Editing a nanobody against acyl carrier protein

Our target is acyl carrier protein from Hyphomicrobiales, with this sequence: MMDVTHNVRAAIQEALQSILERPVELEPEMNIVADFGMDSMAIMDFCMALEDRFDVSIPLDKMAEIESVQDLSRTIETLLAKG

We start from this nanobody: EVQLVESGGGLVQAGDSLRLSCTASGRTVRRLRIAWFRQAPGKEREFVSVILARYSATDYADSVRGRFSISADSAKNTVYLQMNSLKPEDTAVYYCAVGRPGYYNSRYAPEGYGHWGQGTQVTVSS

Structure prediction before any mutation:
């Protein structure tokens, strides 16, 4: 349980740092769209990197609901639990 | 390791259409950012089109927007570039390429891509 949450948060941070080419201190309330300067395709590329790493597929209607880092983390954790 | 093979190039006249294919192996196109680039003699490779097949998200260079269409067939693990209303200026070797994980702001530049096909020649005569 705790290991899954830490792994997902770490993966989000690593992917953002790679995309942004700078260190990122991740906070749960940060907004994926607004706080990192990514356009819509960059956000999709970011999500694809996470889907590939965890071997999950985020439904498109669920993706539209994701706003914060915490929303994304919970979404991935939920998908991993169902698998 | 992903491998890409382009096909479908040829010699056509202005106004004609061609469809290029980029078949991937080793990885599913649903997990990849795939782009077409082209290179005319004496010029650098330039961006043509990109697809994220997972999301049906596409983009195009302004010079081809409205004339070219990129699509994917996941069952065949293939990305297509439908090229309509071809012009002599479209003459080039066309390459498909797989995006590098990490630096997504380079999606329109060759530096953002790590694996390339061999290229297929498209020649458009007046």
């Amino acid at each position: 349980m705790m290991d899954v949450t830490h792994n997902v948060r770490a993966a989000i941070q690593e992917a953002l740092q790679s995309i942004l080419e700078r260190p990122v201190e991740l906070e749960p309330e940060m907004n994926i769209v607004a706080d990192f300067g990514m356009d819509s395709m960059a956000i999709m590329d970011f999500c694809m990197a996470l889907e590939d790493r965890f071997d999950v597929s985020i439904p498109l209607d669920k993706m539209a609901e994701i706003e914060s880092v915490q929303d994304l983390s919970r979404t991935i954790e939920t998908l991993l639990a169902k698998g | 390791e992903v491998q890409l093979v382009e096909s479908g190039g040829g010699l056509v006249q202005a106004g004609d259409s061609l469809r290029l294919s980029c078949t991937a192996s080793g990885r599913t196109v649903r997990r990849l950012r795939i782009a077409w680039f082209r290179q005319a003699p004496g010029k650098e490779r330039e961006f043509v089109s990109v697809i994220l097949a997972r999301y049906s998200a596409t983009d195009y260079a302004d010079s081809v927007r409205g004339r070219f269409s990129i699509s994917a067939d996941s069952a065949k693990n293939t990305v297509y570039l439908q090229m309509n209303s071809l012009k002599p200026e479209d003459t080039a070797v066309y390459y498909c390429a797989v995006g590098r994980p990490g630096y997504y702001n380079s999606r329109y530049a060759p530096e953002g891509y790590g694996h390339w096909g061999q290229g297929t020649q498209v020649t458009v005569s007046s």

Every structure and outcome I describe is a computer model's view of the interface, and none comes from a lab measurement.

We begin with four edits to the binder: Arg30 to Met, Arg54 to Val, Gly102 to Tyr and Tyr103 to Leu. Arg54 forms a salt bridge with target Glu51 and hydrogen-bonds to the backbone of target Ile58, while the others make little or no contact. Modelled with the target, the variant is seemingly a weaker binder. It has no reliable pose. Valine cannot make arginine's polar bonds, but I can't single out that edit. The starting design remains the baseline, our best so far.

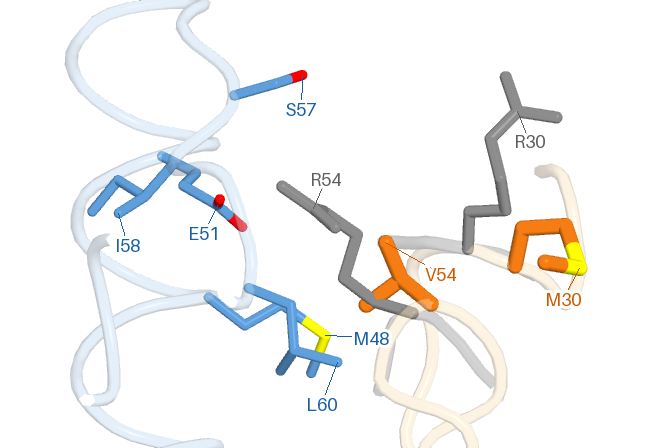
Arg54 to Val and Arg30 to Met, with old side chains gray, new ones orange, and target residues, including Glu51 and Ile58, blue. The close-ups each come from a single predicted structure, whose polar contacts are dashed; the text goes by what most predictions agree on, which may be fewer bonds.

Now take Arg54 to Lys alone, at that same contact with target Glu51 and Ile58. As I read the prediction, this is a gain for binding, and it becomes the baseline. Lysine keeps both polar bonds and packs against target Leu60, while binder Gly102 gains a backbone hydrogen bond to target Ser18. A slimmer positive side chain probably fits better here.

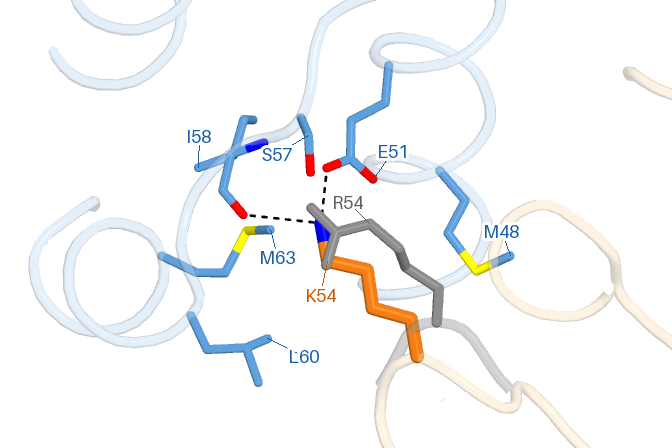
Arg54 to Lys, with target Glu51, Ile58 and Leu60.

Next is Leu52 to Val, in the binder's CDR2 loop, where leucine rests against target Met41, Met44 and Met48. As a variant of the baseline, this is predicted to be a far weaker binder, and it cannot be placed with confidence. Valine is shorter and branches near the backbone, so it may not reach the methionines. Leucine stays.

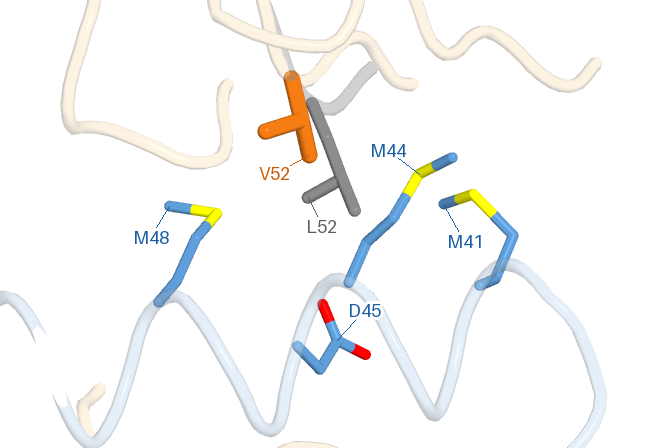
Leu52 to Val, with target Met41, Met44 and Met48.

Let's combine Arg33 to Glu, Ala57 to Phe, Tyr104 to Ser and Arg107 to Met. On the target, both arginines pair with Asp45, Arg107 also with Asp39, the alanine touches Met44, and the tyrosine covers Ile19, Asp45 and Ala49. Introduced together, these edits severely compromise the predicted affinity. No dependable pose emerges. Losing positive charge beside the aspartates could contribute, as could losing the tyrosine ring.

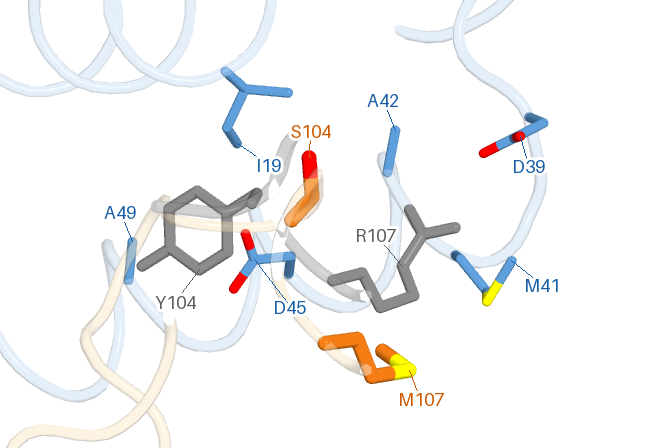
Tyr104 to Ser and Arg107 to Met, with target Ile19, Asp39 and Asp45.

Another combination is Arg33 to Asn, Leu52 to Lys, Tyr104 to Asp and Arg107 to Glu. The original residues meet the target's methionines and the surface around its Asp45. In the modelled complex, this looks like a much weaker binder, with no settled placement. I suspect that acids facing acids, and a charge on a greasy patch, are costly. The baseline stands.

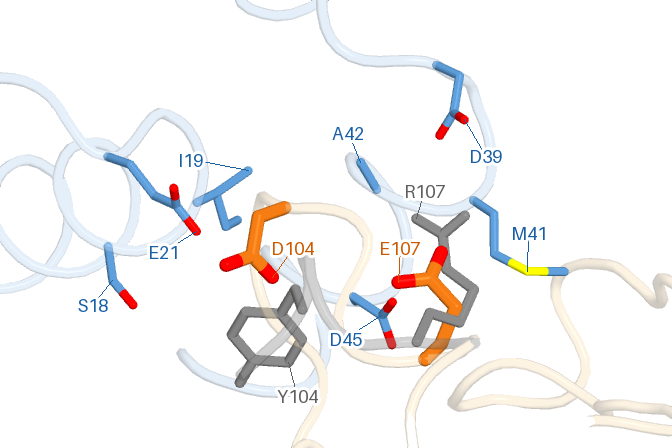
Tyr104 to Asp and Arg107 to Glu, laid onto the earlier pose, with target Asp39 and Asp45.

What about Arg33 to Ile alone? This CDR1 arginine has a salt bridge to target Asp45. The way I see it, the edit is a predicted gain, and we carry it forward. Isoleucine sits against target Met48, and the binder's CDR3 contacts shift: Pro101 reaches target Asp52, Tyr104 reaches target Met41, and the Gly102 backbone switches from target Ser18 to Asp45. The new packing seems to outweigh the losses, which include binder Arg107's bridge to target Asp39.

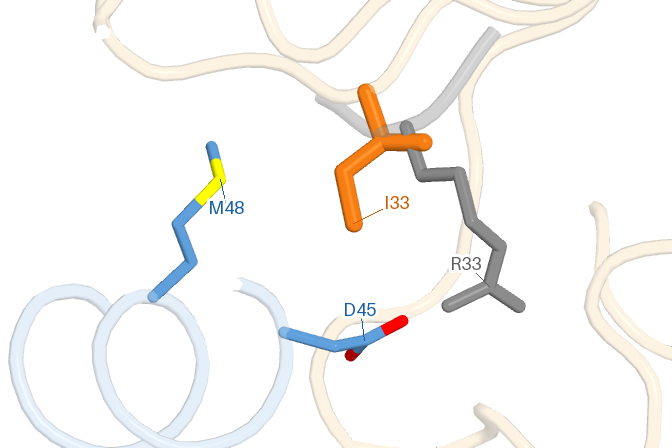
Arg33 to Ile, with target Asp45 and Met48.

Nearby we have Arg30 to Asp, where the arginine only grazes target Met48 and Leu60. Compared with the baseline, this is expected to be an equally effective binder. Aspartate still brushes Met48, so the position is probably too peripheral for its charge to matter much. The baseline is unchanged.

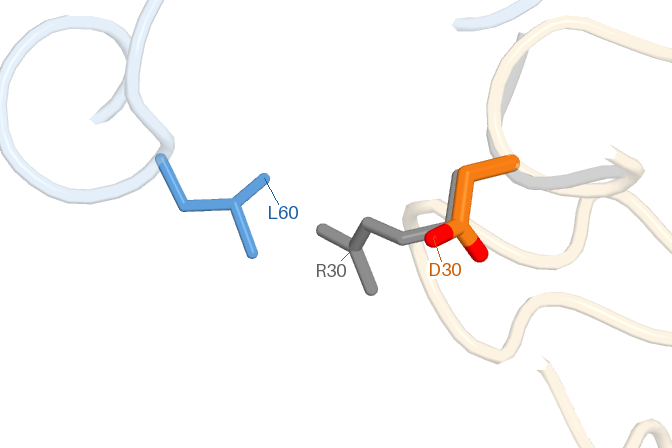
Arg30 to Asp, with target Leu60.

Then comes Leu32 to Val, another CDR1 residue in faint contact with target Met48. In the binder, this edit lowers the computed affinity, so we leave it behind. Valine's contact is just as faint. Elsewhere, binder Arg100 gains a salt bridge to target Asp52, while binder Pro101 and Ala57 lose some packing. The effect may be indirect, since the local contact doesn't explain it.

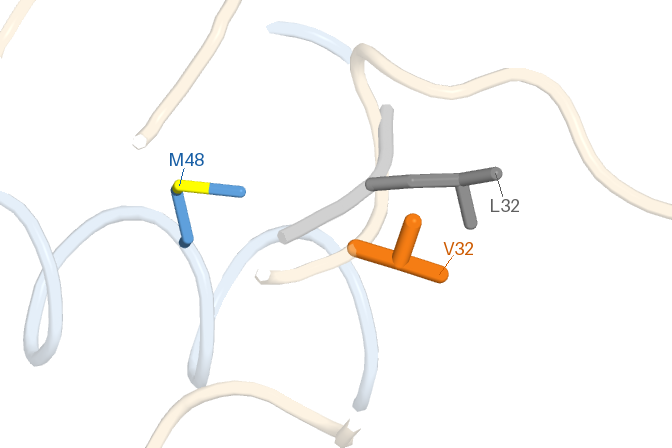
Leu32 to Val, with target Met48.

Now consider Arg31 to Asp, Tyr55 to Gly, Tyr104 to Asn and Arg107 to Ile. The arginines pair with target Asp55 and Asp45, respectively. Tyr55 lies across target Met44, Met48, Leu60 and Met63, and Tyr104 covers the patch around target Ile19. Once modelled, the variant appears to bind far more weakly, and its pose is uncertain. Removing aromatic packing and charge pairing together probably leaves too little to hold it.

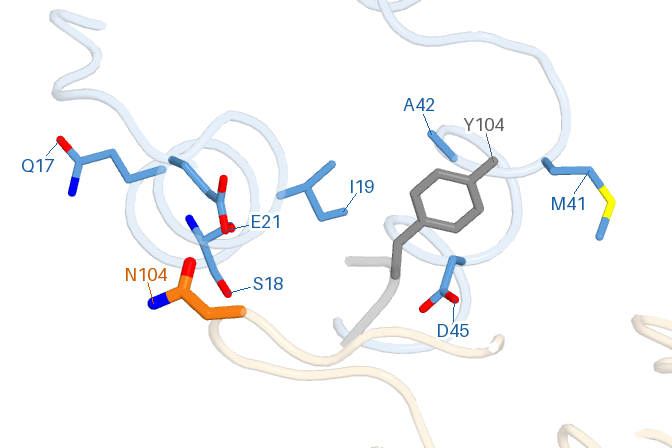
Tyr104 to Asn, laid onto the earlier pose, with target Ile19, Met41 and Asp45.

From the same baseline, we try Asn105 to Phe in CDR3. Asparagine hydrogen-bonds to target Glu21 and the backbone of target Ser18 and Ile19. I read this prediction as a loss for binding. Phenylalanine still leans on Glu21, but its ring cannot make those hydrogen bonds, which is the likely cost. We keep asparagine.

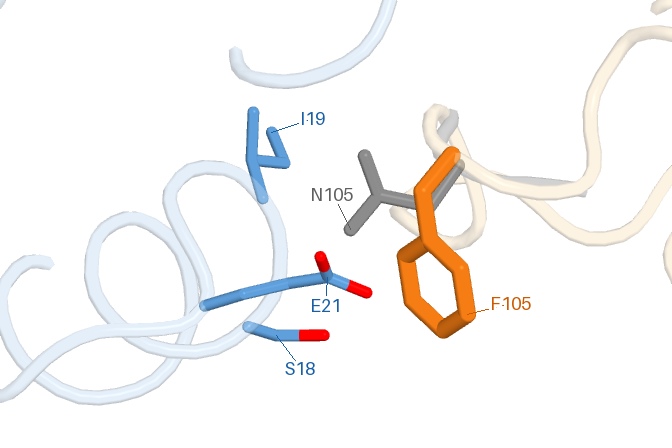
Asn105 to Phe, with target Ser18, Ile19 and Glu21.

The next design carries Thr28 to Ser, Arg30 to Asp, Ala57 to Gly and Ala109 to Ser. Only Ala57 has a firm contact, with target Met44. Set against the baseline, this is a stronger predicted binder, and all four edits go forward. Gly57 merely skims the target, and the other three contribute little or no contact. However, binder Lys54, Tyr55 and Gly102 gain hydrogen bonds to target Ser57, Glu51 and Ser18, respectively. Perhaps glycine lets CDR2 settle differently, but the credit belongs to the group.

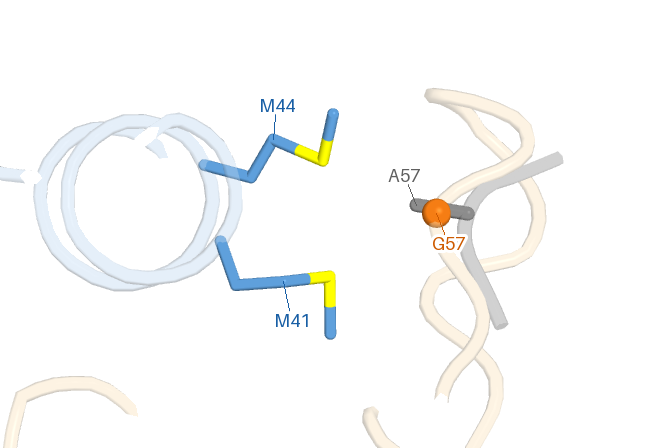
Ala57 to Gly, with target Met41 and Met44.

We follow with Arg31 to Gly, Ile33 to Gln, Tyr55 to Pro and Pro101 to Val. Arg31 pairs with target Asp55, and the other three all press against target Met48. With these edits in the binder, the expected affinity falls steeply, and there is no trustworthy pose. Disrupting the packing around that methionine is one plausible cause, and proline may also distort CDR2. None is kept.

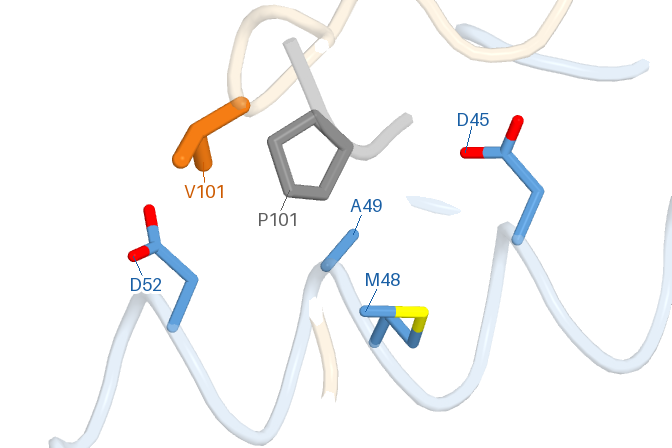
Pro101 to Val, laid onto the earlier pose, with target Met48, Ala49 and Asp52.

Back in CDR2, take Leu52 to Tyr, where leucine now touches target Met44 and Met48. Modelled in the complex, the variant seems no different as a binder, so leucine remains. Tyrosine adds packing with target Met41 and Asp45, plus a hydrogen bond to the latter. Recalling valine, I infer that this position needs enough hydrophobic reach, beyond which extra contacts need not help.

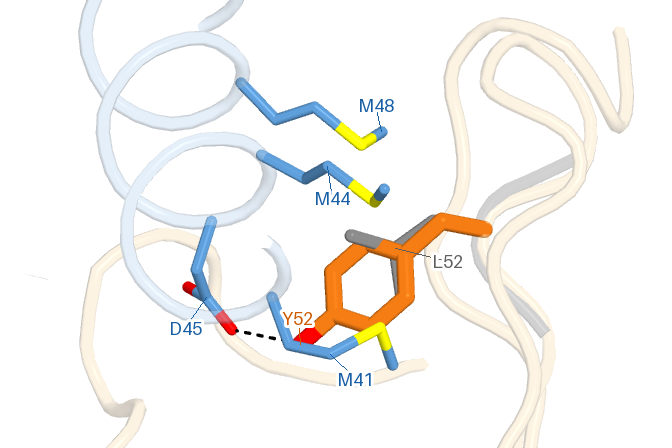
Leu52 to Tyr, with target Met41, Met44, Asp45 and Met48.

Next is Gly102 to Leu, at a CDR3 glycine whose backbone hydrogen-bonds to target Ser18 and Asp45. To my eye, the computed result is a loss for binding. Leucine touches target Ala15, Ser18, Ile19 and Ala49, but the Ser18 hydrogen bond goes, and binder Pro101 loses its packing with target Met48 and Asp52. The added bulk probably unseats the loop, and glycine stays.

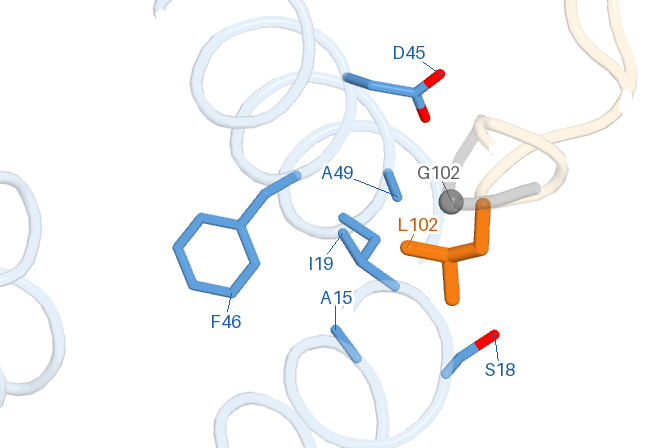
Gly102 to Leu, with target Ala15, Ser18, Ile19 and Ala49.

Along the same loop comes Tyr104 to Arg. Tyrosine lies against target Ile19, Met41, Ala42 and Asp45, and hydrogen-bonds to target Asp39. Relative to the baseline, this is predicted to be a much weaker binder. Arginine finds no lasting contact, despite the acids nearby. The site apparently depends on the ring's fit, which positive charge does not replace.

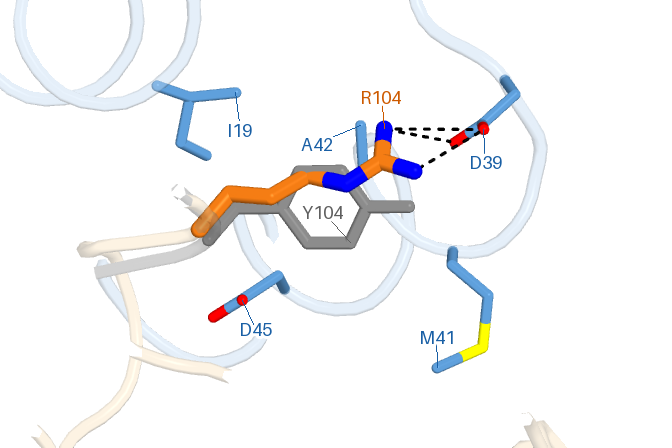
Tyr104 to Arg, with target Ile19, Asp39, Met41 and Asp45.

With tyrosine restored, we turn to Arg31 to Ser in CDR1. Arginine pairs with target Asp55 and hydrogen-bonds to the backbone of target Val56. Introduced alone, the edit compromises the modelled affinity. Serine only brushes target Met48, presumably lacking the length and charge to keep those bonds. Arginine stays.

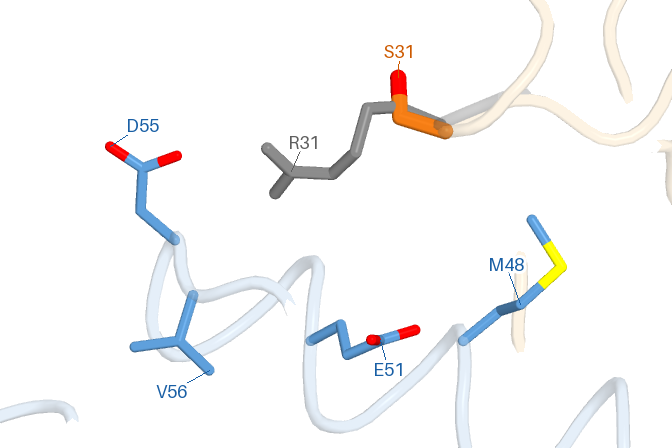
Arg31 to Ser, with target Met48, Asp55 and Val56.

Now try Ile33 to Trp, where isoleucine rests on target Met48. In the model, this variant is seemingly a far weaker binder. Tryptophan touches target Met48 and Asp45, but binder Pro101 loses its packing with target Met48, Ala49 and Asp52. The large ring likely crowds that part of CDR3 off the surface, and we keep isoleucine.

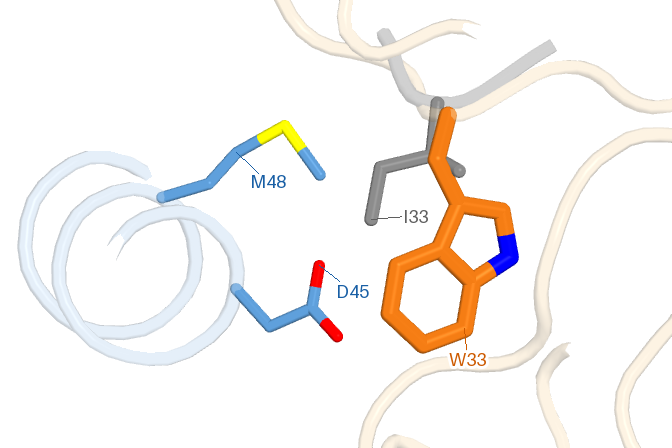
Ile33 to Trp, with target Asp45 and Met48.

In CDR3, we combine Pro101 to Leu, Gly102 to Pro, Tyr103 to Phe and Asn105 to Tyr. Pro101 supplies the packing just described, Gly102 and Asn105 supply hydrogen bonds, and Tyr103 grazes target Asp45. As I see it, this is a large predicted loss. Phe103 gains a backbone bond to target Ser18, but the hydrogen bonds at binder positions 102 and 105 vanish, and the unedited Tyr104 loses target Ile19, Asp39 and Met41. Proline has no backbone hydrogen to donate and may reshape the loop, though its share is not isolated.

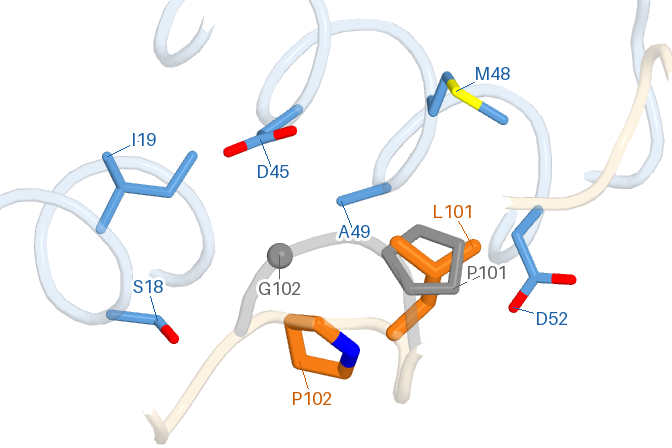
Pro101 to Leu and Gly102 to Pro, with target Ser18, Asp45, Ala49 and Asp52.

The best design overall therefore carries Thr28 to Ser, Arg30 to Asp, Arg33 to Ile, Arg54 to Lys, Ala57 to Gly and Ala109 to Ser. It is predicted to bind far better than the start, with a confidently modelled interface.

Here is its sequence: EVQLVESGGGLVQAGDSLRLSCTASGRSVDRLIIAWFRQAPGKEREFVSVILAKYSGTDYADSVRGRFSISADSAKNTVYLQMNSLKPEDTAVYYCAVGRPGYYNSRYSPEGYGHWGQGTQVTVSS

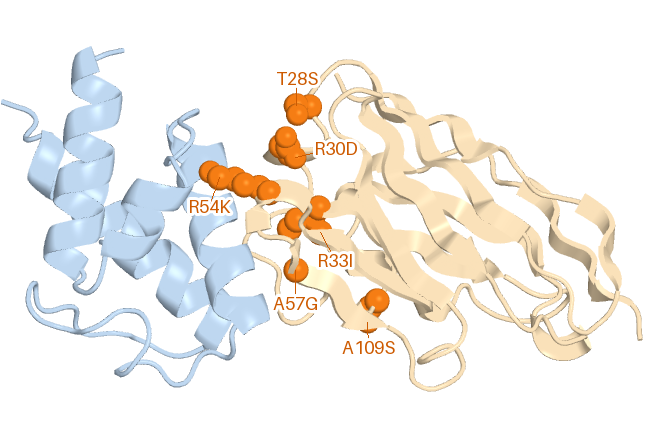
The whole final complex, with the target pale blue, the binder pale orange, and side chains that differ from the start as orange spheres.

So what does this target want? The predictions favor a hydrophobic centre over its Met44 and Met48. On the binder, that means a moderately sized isoleucine at 33 and leucine or tyrosine at 52, alongside Tyr55 and Pro101, although those two are only edited in groups. They also strongly favor keeping binder Tyr104 against the patch around target Ile19.

Around that centre, they favor positive side chains that reach particular target acids: Arg31 for target Asp55 and Lys54 for target Glu51. Binder Arg27 and Arg107 also pair with target Asp52 and Asp45, though neither is tested alone. In CDR3, they favor a small Gly102 and a polar Asn105, both making hydrogen bonds.

On the binder, the predictions argue against shortening position 31 to serine or 32 and 52 to valine, adding bulk at 33 or 102, and trading the ring at 104 for a charge. A side chain that touches more of the target can still lower predicted binding when its neighbours lose their own contacts.